# Tuning an antibody Fv against a DUF1330 protein

The target is a DUF1330 domain-containing protein from Alphaproteobacteria. The site is a helical stretch with neighboring loops and strands.

Target sequence: MSKGYVVALLKLTNKEHFVNDYATKVPAIIEEFGGRIVARTPNAHFREGKEFSLHVVVEFDDFEKGKEMMNSEKFKTIQEFRRANTDEDNSSFMLLEGGDTIS

Starting Fv: VH: EVQLVESGGGLVQPGRSLTLSCGASGFTSEISFEHWVRQAPGKGLEWVSGIIVGFGIVGYADSVKGRFIISRDNAKNSLYLHMRSLTAEDTALYYCAKVELSPDTNTTAFQYWGQGTLVTVSS VL: QSVLTQPPSVSAAPGQKVAISCSGSTSKTLRDGVSWYQQFPGTAPKLLLYDNNKRASGIPDRFSGSKSGTSATLGITGLQTGDEAVYFCSTYDSDTEGHLFGGGTKLTVL

This is the structural model for those sequences.
Amino acid sequence: MSKGYVVALLKLTNKEHFVNDYATKVPAIIEEFGGRIVARTPNAHFREGKEFSLHVVVEFDDFEKGKEMMNSEKFKTIQEFRRANTDEDNSSFMLLEGGDTIS
Amino acid sequence: EVQLVESGGGLVQPGRSLTLSCGASGFTSEISFEHWVRQAPGKGLEWVSGIIVGFGIVGYADSVKGRFIISRDNAKNSLYLHMRSLTAEDTALYYCAKVELSPDTNTTAFQYWGQGTLVTVSS
Amino acid sequence: QSVLTQPPSVSAAPGQKVAISCSGSTSKTLRDGVSWYQQFPGTAPKLLLYDNNKRASGIPDRFSGSKSGTSATLGITGLQTGDEAVYFCSTYDSDTEGHLFGGGTKLTVL
């Protein structure tokens, strides 16, 4: 079983709506699918490249659980609030399979 | 009972600094939106700065960027506004205001207000 | 920069109704919803309405709100002399990443 990682690097357009409508509610959905927020911070210790308002890393012990979350109606529905309150063109949101898939 | 109490206002000379504080009681949420709003004598309301407690995300009105710093002491449940390089245009009654977040609401409207603390910037 | 514009004053007799407008400078200015505040002389503002038309706790239904396009409206029916106050609209503006207040409308009940 490979791990799964959600990586979100977000430029927020409405910080208060983002927090109220999404960020306070989404952790429960992540936990339902066995995920854990392992980093969530507005502050980067070192930065090269673009600045973001918020940096998030979620870990799943099982990548397939991360895929189930992505396809769930609960998660799809709440993602509309994330999209409404971020600058999508200057943000990144992805699910990655763990391990070194290049080697 | 929910209460917000501002303090630290007074008469200061232009170019000087002043720190305002706001003590909060009766709130139960770990995450809240906390703000400073000012009102010049005989004038309207102007948002100054805000902080998202729990996330540490801050914002400032253009008129105060680089001069004012909002901060919070979570242990004391106290909000601060550190004001530097004050001018006569900063003369106002300064309110702290708070939004109590609820799972059922999509608003960030300012539900709770303190009584204000007066800052007068004059030679 | 985004601006909220209100008439400086309105007046009406007791028992009548009044509408107070709040105009955003662009069609996007009010997209995050409009709040309304009442302020009596010497007191802090009090929240009346949020999300365009939702009343805060304890606010009677003779206070109502609506939004259409670039404009929002606070309606007050059954005017009482105790409604004499200054009324402010407010919204979050993502372009300036901050909150905006209108200039306020003084309501006189004659």

Every structure and outcome here is a computed prediction, not a lab measurement. Numbering is sequential along each chain, and binder residues are marked VH or VL. Each candidate is built on, and compared with, the best design so far, called the template.

## The helix face

The first candidate combines VH p.Phe33Val/p.Pro103Ala with VL p.Asp32Glu. VH Phe33 rests on target Glu16 and Val19, VH Pro103 grazes target Lys25, and VL Asp32 hydrogen-bonds to target Asn14. Predicted binding holds steady, so the template stays. VH Val33 loses target Val19, while the longer VL Glu32 adds a hydrogen bond to target His17, possibly compensating.

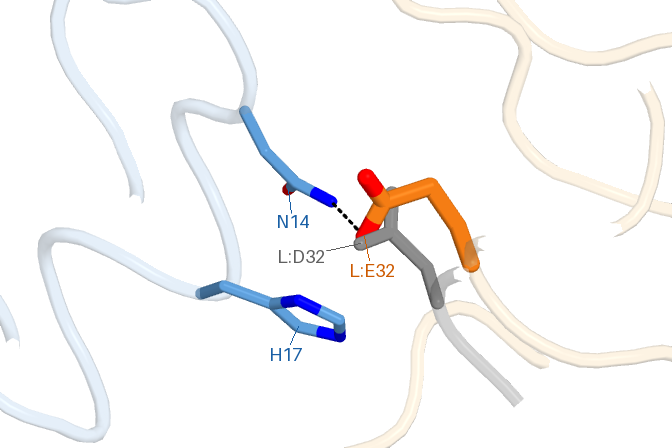
VL p.Asp32Glu beside target Asn14 and His17, with the old side chain gray, the new one orange and target residues blue. These views use one predicted model apiece and draw its polar contacts as dashes; the discussion ignores those that don't recur across predictions.

Next is VH p.Ile31Leu/p.Asn106His/p.Thr108His. The original residues touch target Thr24, Asp21, and Glu16 with His17, respectively. Judged against the template, the modelled hold is neither firmer nor looser, and nothing is kept. The histidines hydrogen-bond to target Asp21 and Glu16, but packing fades at Thr24, Asn20 and Thr13, suggesting an even trade.

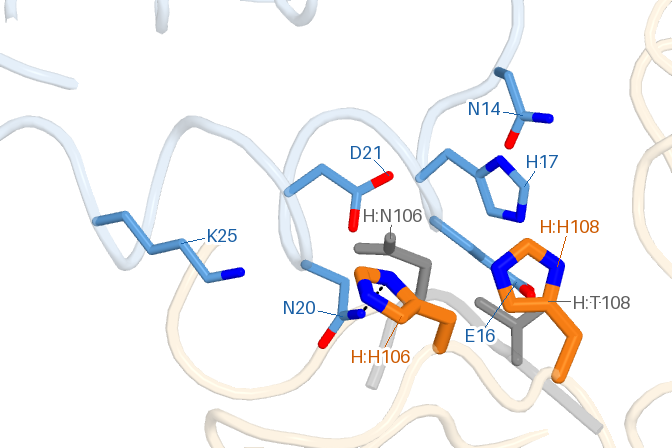
VH p.Asn106His/p.Thr108His near target Glu16, His17, Asn20 and Asp21.

## CDR-H2 and its neighbors

VH p.Phe33Thr/p.Ile52Leu changes side chains that both meet target Glu16 and Val19, with VH Ile52 also reaching Lys15. The pair probably impairs binding severely and is dropped. The model cannot place this Fv reliably, so no contacts explain the result.

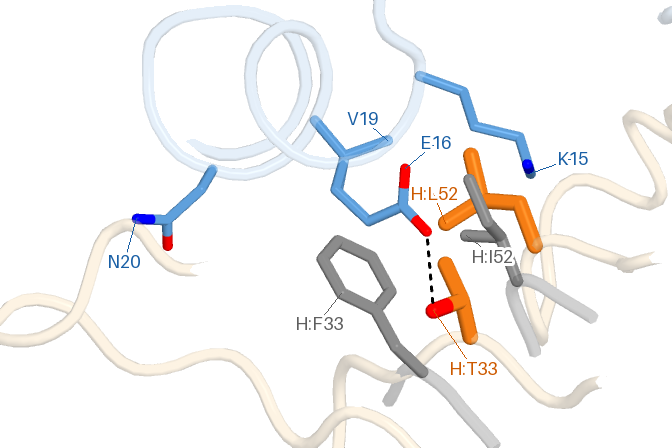
VH p.Phe33Thr/p.Ile52Leu with target Lys15, Glu16, Val19 and Asn20.

In VH p.Ile57Leu/p.Thr107Asn, the isoleucine lies against target Lys15 and Pro42, and the threonine only brushes Asn20. This seems to help predicted binding and becomes the template. VH Leu57 trades target Pro42 for Leu12, while VH Asn107 makes no lasting contact. Leucine may fit this hydrophobic patch better, though neither substitution is tested alone.

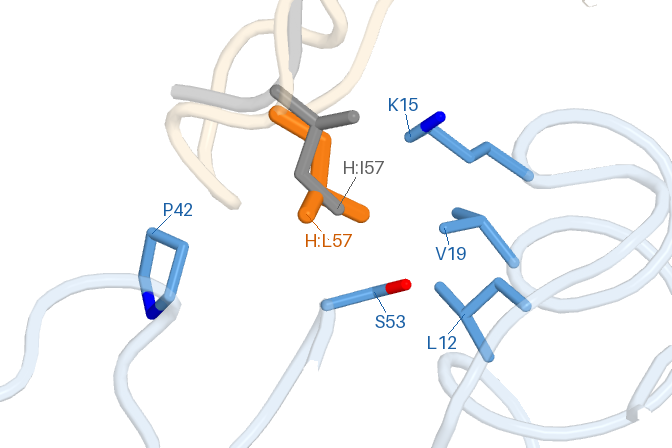
VH p.Ile57Leu among target Leu12, Lys15, Val19, Pro42 and Ser53.

VH p.Phe55Leu/p.Gly56Ser replaces a ring spanning target Val19, Ala23 and Arg40, and a glycine skimming Pro42. The modelled binder may be far less potent at binding, so the template stands. VH Leu55 misses target Ala23, and VH Leu57 shifts from target Lys15 to Pro42. A smaller side chain and a less flexible loop could both contribute.

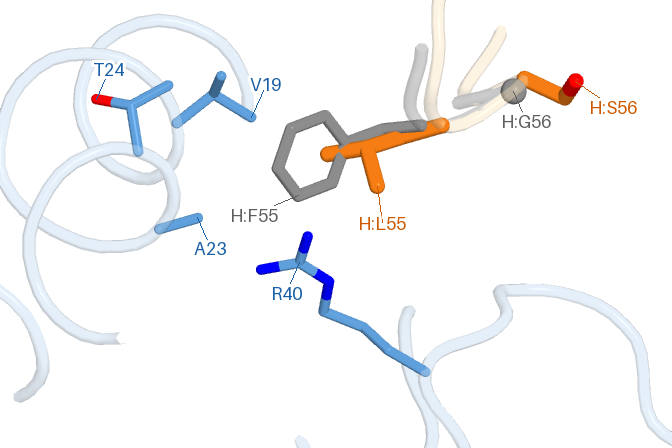
VH p.Phe55Leu/p.Gly56Ser facing target Val19, Ala23, Thr24 and Arg40.

VH p.Phe55Thr/p.Leu57Asp alters the same ring, plus the leucine touching target Leu12 and Lys15. In this binder, the pair sharply reduces predicted binding and is discarded. VH Thr55 hardly reaches target Val19, and VH Asp57 forms a salt bridge with target Lys15. An exposed ion pair apparently cannot repay so much lost hydrophobic contact.

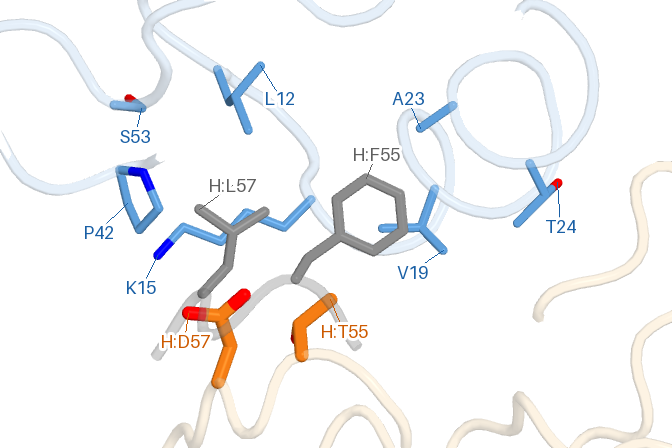
VH p.Phe55Thr/p.Leu57Asp with target Leu12, Lys15, Val19, Ala23 and Pro42.

## Across both chains

VH p.Ile31Val/p.Leu57Asp comes with VL p.Tyr92Pro. VH Ile31 grazes target Val19 and Thr24, VH Leu57 covers target Leu12 and Lys15, and VL Tyr92 leans on target Asn14. Computed binding deteriorates badly, leaving the template unchanged. No dependable complex emerges, although a charge in the hydrophobic patch and a backbone-restricting proline are plausible liabilities.

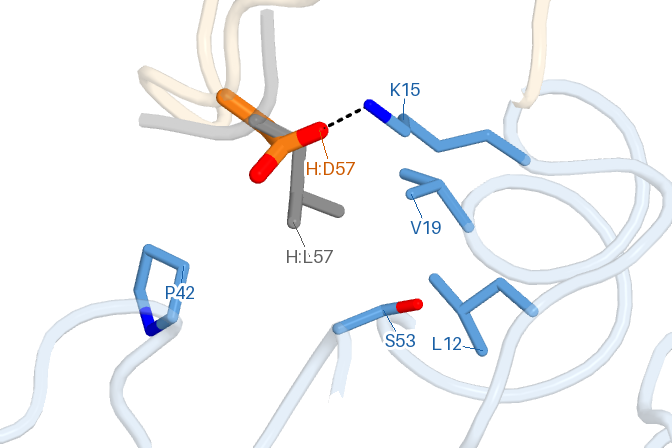
VH p.Leu57Asp near target Leu12, Lys15, Val19 and Pro42.

VH p.Leu57Thr/p.Asn106Ser with VL p.Tyr92Lys changes that same leucine and tyrosine, plus an asparagine lightly touching target Asn20 and Asp21. The predicted hold is much looser than the template's, and the candidate is dropped. The binding geometry is again unresolved. Threonine may be too small and polar at VH 57, but the other substitutions could matter too.

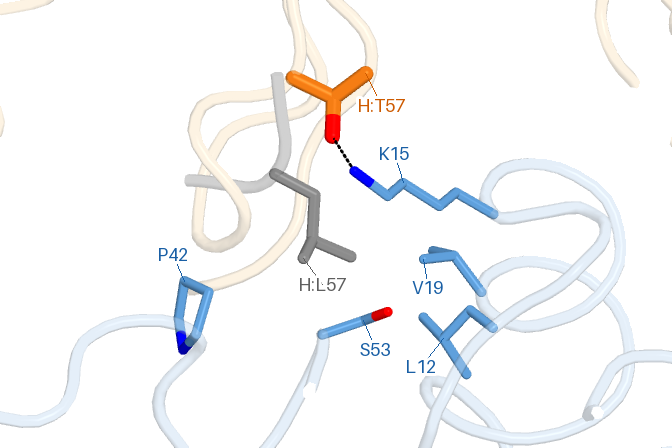
VH p.Leu57Thr near target Leu12, Lys15, Val19 and Pro42.

VH p.Ser32Ala with VL p.Thr29Gly changes residues lacking stable target contacts. This probably makes no difference to binding, and the template stays. The replacements also stay clear of the target, which likely explains the result despite small shifts elsewhere.

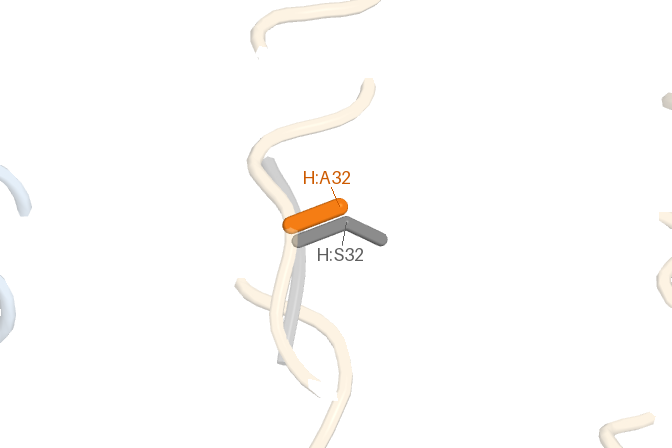
VH p.Ser32Ala, with no target residue close enough to draw.

Then comes VH p.Leu57Phe/p.Ser102Asp with VL p.Ala56Pro. Only the leucine steadily engages the target, at Leu12 and Lys15. The set seems to help predicted binding, and all three substitutions enter the template. VH Phe57 keeps those partners and adds target Val19, Pro42 and Leu54, while VH Asn106 gains a hydrogen bond to target Lys25. A ring filling the patch is the likeliest explanation, though the other two substitutions could act indirectly.

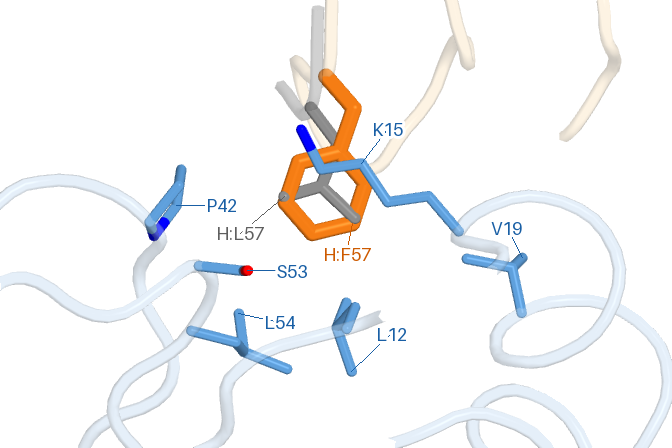
VH p.Leu57Phe among target Leu12, Lys15, Val19, Pro42, Ser53 and Leu54.

## Around target Val19 and Asn14

VH p.Phe33Trp/p.Ile52Asn/p.Phe55Leu replaces residues that converge on target Val19 and between them reach Lys15, Glu16, Ala23 and Arg40. The model suggests a far less potent binder, so none is kept. VH Trp33 adds a hydrogen bond to target Asn20, but VH Asn52 retains only target Val19, and VH Leu55 only target Arg40. The thinner hydrophobic cover probably outweighs the new bond.

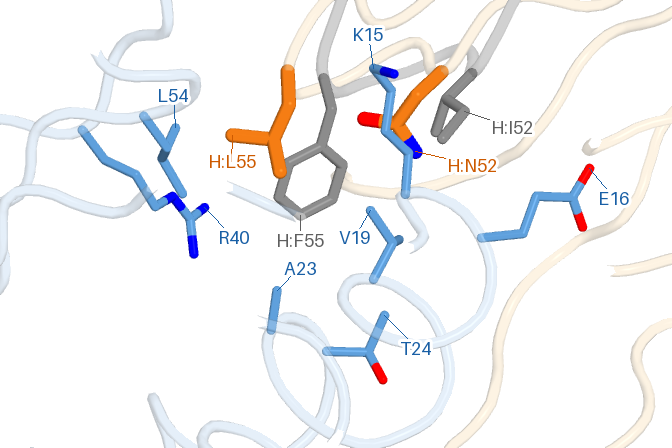
VH p.Ile52Asn/p.Phe55Leu with target Lys15, Glu16, Val19, Ala23 and Arg40.

VH p.Phe33Leu with VL p.Asp32Glu revisits the ring on target Glu16 and Val19 and the aspartate bonded to target Asn14. Here the pair reduces predicted binding and is set aside. VH Leu33 loses target Val19, and VL Glu32 again reaches target His17. The similar trade in the first candidate is neutral, so its cost may depend on the replacement or the template.

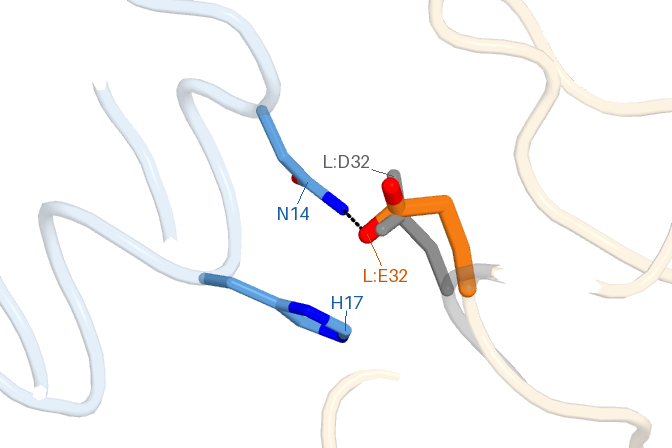
VL p.Asp32Glu beside target Asn14 and His17.

VH p.Ile52Asp joins VL p.Asp32His/p.Tyr92His. The isoleucine contacts target Lys15, Glu16 and Val19, and both VL residues meet target Asn14. Predicted binding deteriorates greatly, and the template remains. Both histidines touch target Asn14 without hydrogen-bonding, and VH Asp52 only skims target Val19. A carboxylate probably suits neither that valine nor the nearby acidic Glu16.

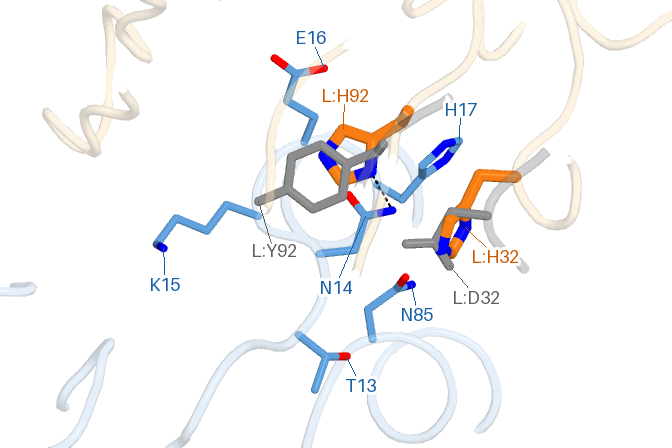
VL p.Asp32His/p.Tyr92His near target Thr13, Asn14, Glu16 and His17.

In VL p.Tyr92Gln/p.Ser94Thr, the old residues rest on target Asn14 and Thr13, respectively. Judged against the template, the modelled hold is firmer, and both substitutions carry forward. VL Gln92 hydrogen-bonds to target Asn14, while VL Thr94 makes only light contact. Amide pairing may suit this polar edge, but VH contacts shift too, with VH Phe55 gaining target Leu54 and VH Phe57 trading target Val19 for Ser53.

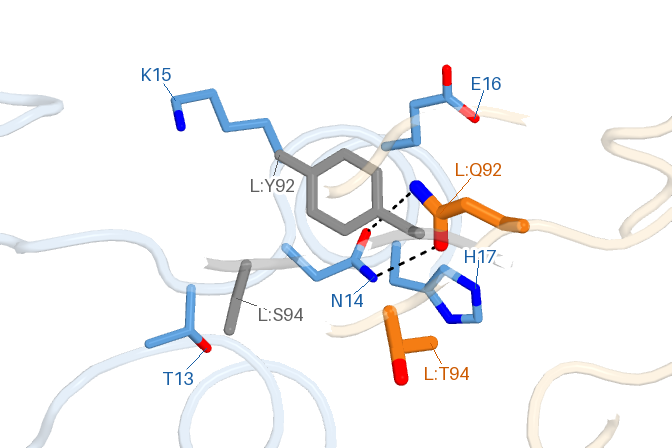
VL p.Tyr92Gln/p.Ser94Thr along target Thr13, Asn14, Lys15, Glu16 and His17.

VH p.Ile52Asn/p.Asn106Tyr comes with VL p.Asp32Ser. VH Ile52 still covers target Lys15, Glu16 and Val19, VH Asn106 bonds to target Lys25, and VL Asp32 now bonds to target His17. The combination probably impairs binding severely and is dropped. VH Tyr106 hydrogen-bonds to target His17, but VH Asn52 and VL Ser32 scarcely touch the target. Lost packing at VH 52 is again a suspect.

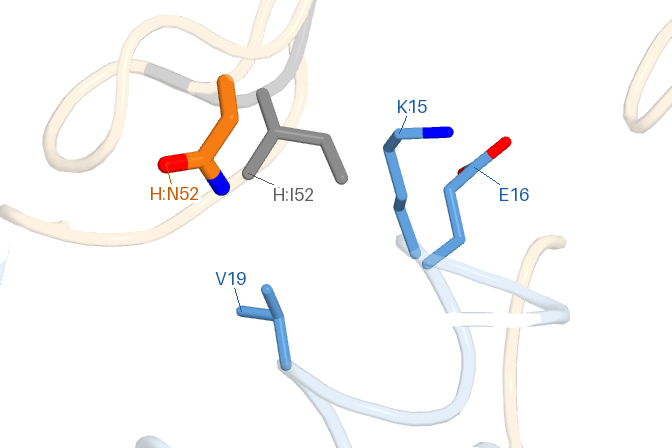
VH p.Ile52Asn facing target Lys15, Glu16 and Val19.

## What the target wants

The best design carries VH p.Ile57Phe/p.Ser102Asp/p.Thr107Asn and VL p.Ala56Pro/p.Tyr92Gln/p.Ser94Thr. It is predicted to bind far better than the start, with a confidently modelled interface.

Final Fv: VH: EVQLVESGGGLVQPGRSLTLSCGASGFTSEISFEHWVRQAPGKGLEWVSGIIVGFGFVGYADSVKGRFIISRDNAKNSLYLHMRSLTAEDTALYYCAKVELDPDTNNTAFQYWGQGTLVTVSS VL: QSVLTQPPSVSAAPGQKVAISCSGSTSKTLRDGVSWYQQFPGTAPKLLLYDNNKRPSGIPDRFSGSKSGTSATLGITGLQTGDEAVYFCSTQDTDTEGHLFGGGTKLTVL

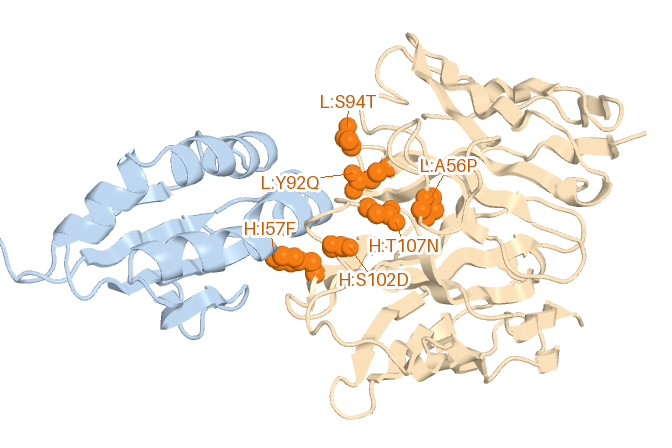
The final complex, with the target pale blue, the binder pale orange and side chains that differ from the start as orange spheres.

The predictions favor a hydrophobic center: isoleucine at VH 52 against target Val19, phenylalanine at VH 55 across target Val19, Ala23 and Arg40, and phenylalanine at VH 57 on target Leu12, Lys15 and Pro42. Phenylalanine is also the safest choice at VH 33, although valine is tolerated in one combination.

At the rim, they favor polar partners: VL Gln92 for target Asn14, VL Asp32 for target His17 and VH Asn106 for target Lys25. VL Glu97, salt-bridged to target Lys15, and VL His99, bonded to target Glu16, persist but are never varied.

Avoid smaller or polar side chains at VH 55 and 57, and any replacement of VH Ile52, even by leucine. Every such candidate fares far worse in the predictions, though always alongside other substitutions, and new hydrogen bonds or salt bridges do not rescue them.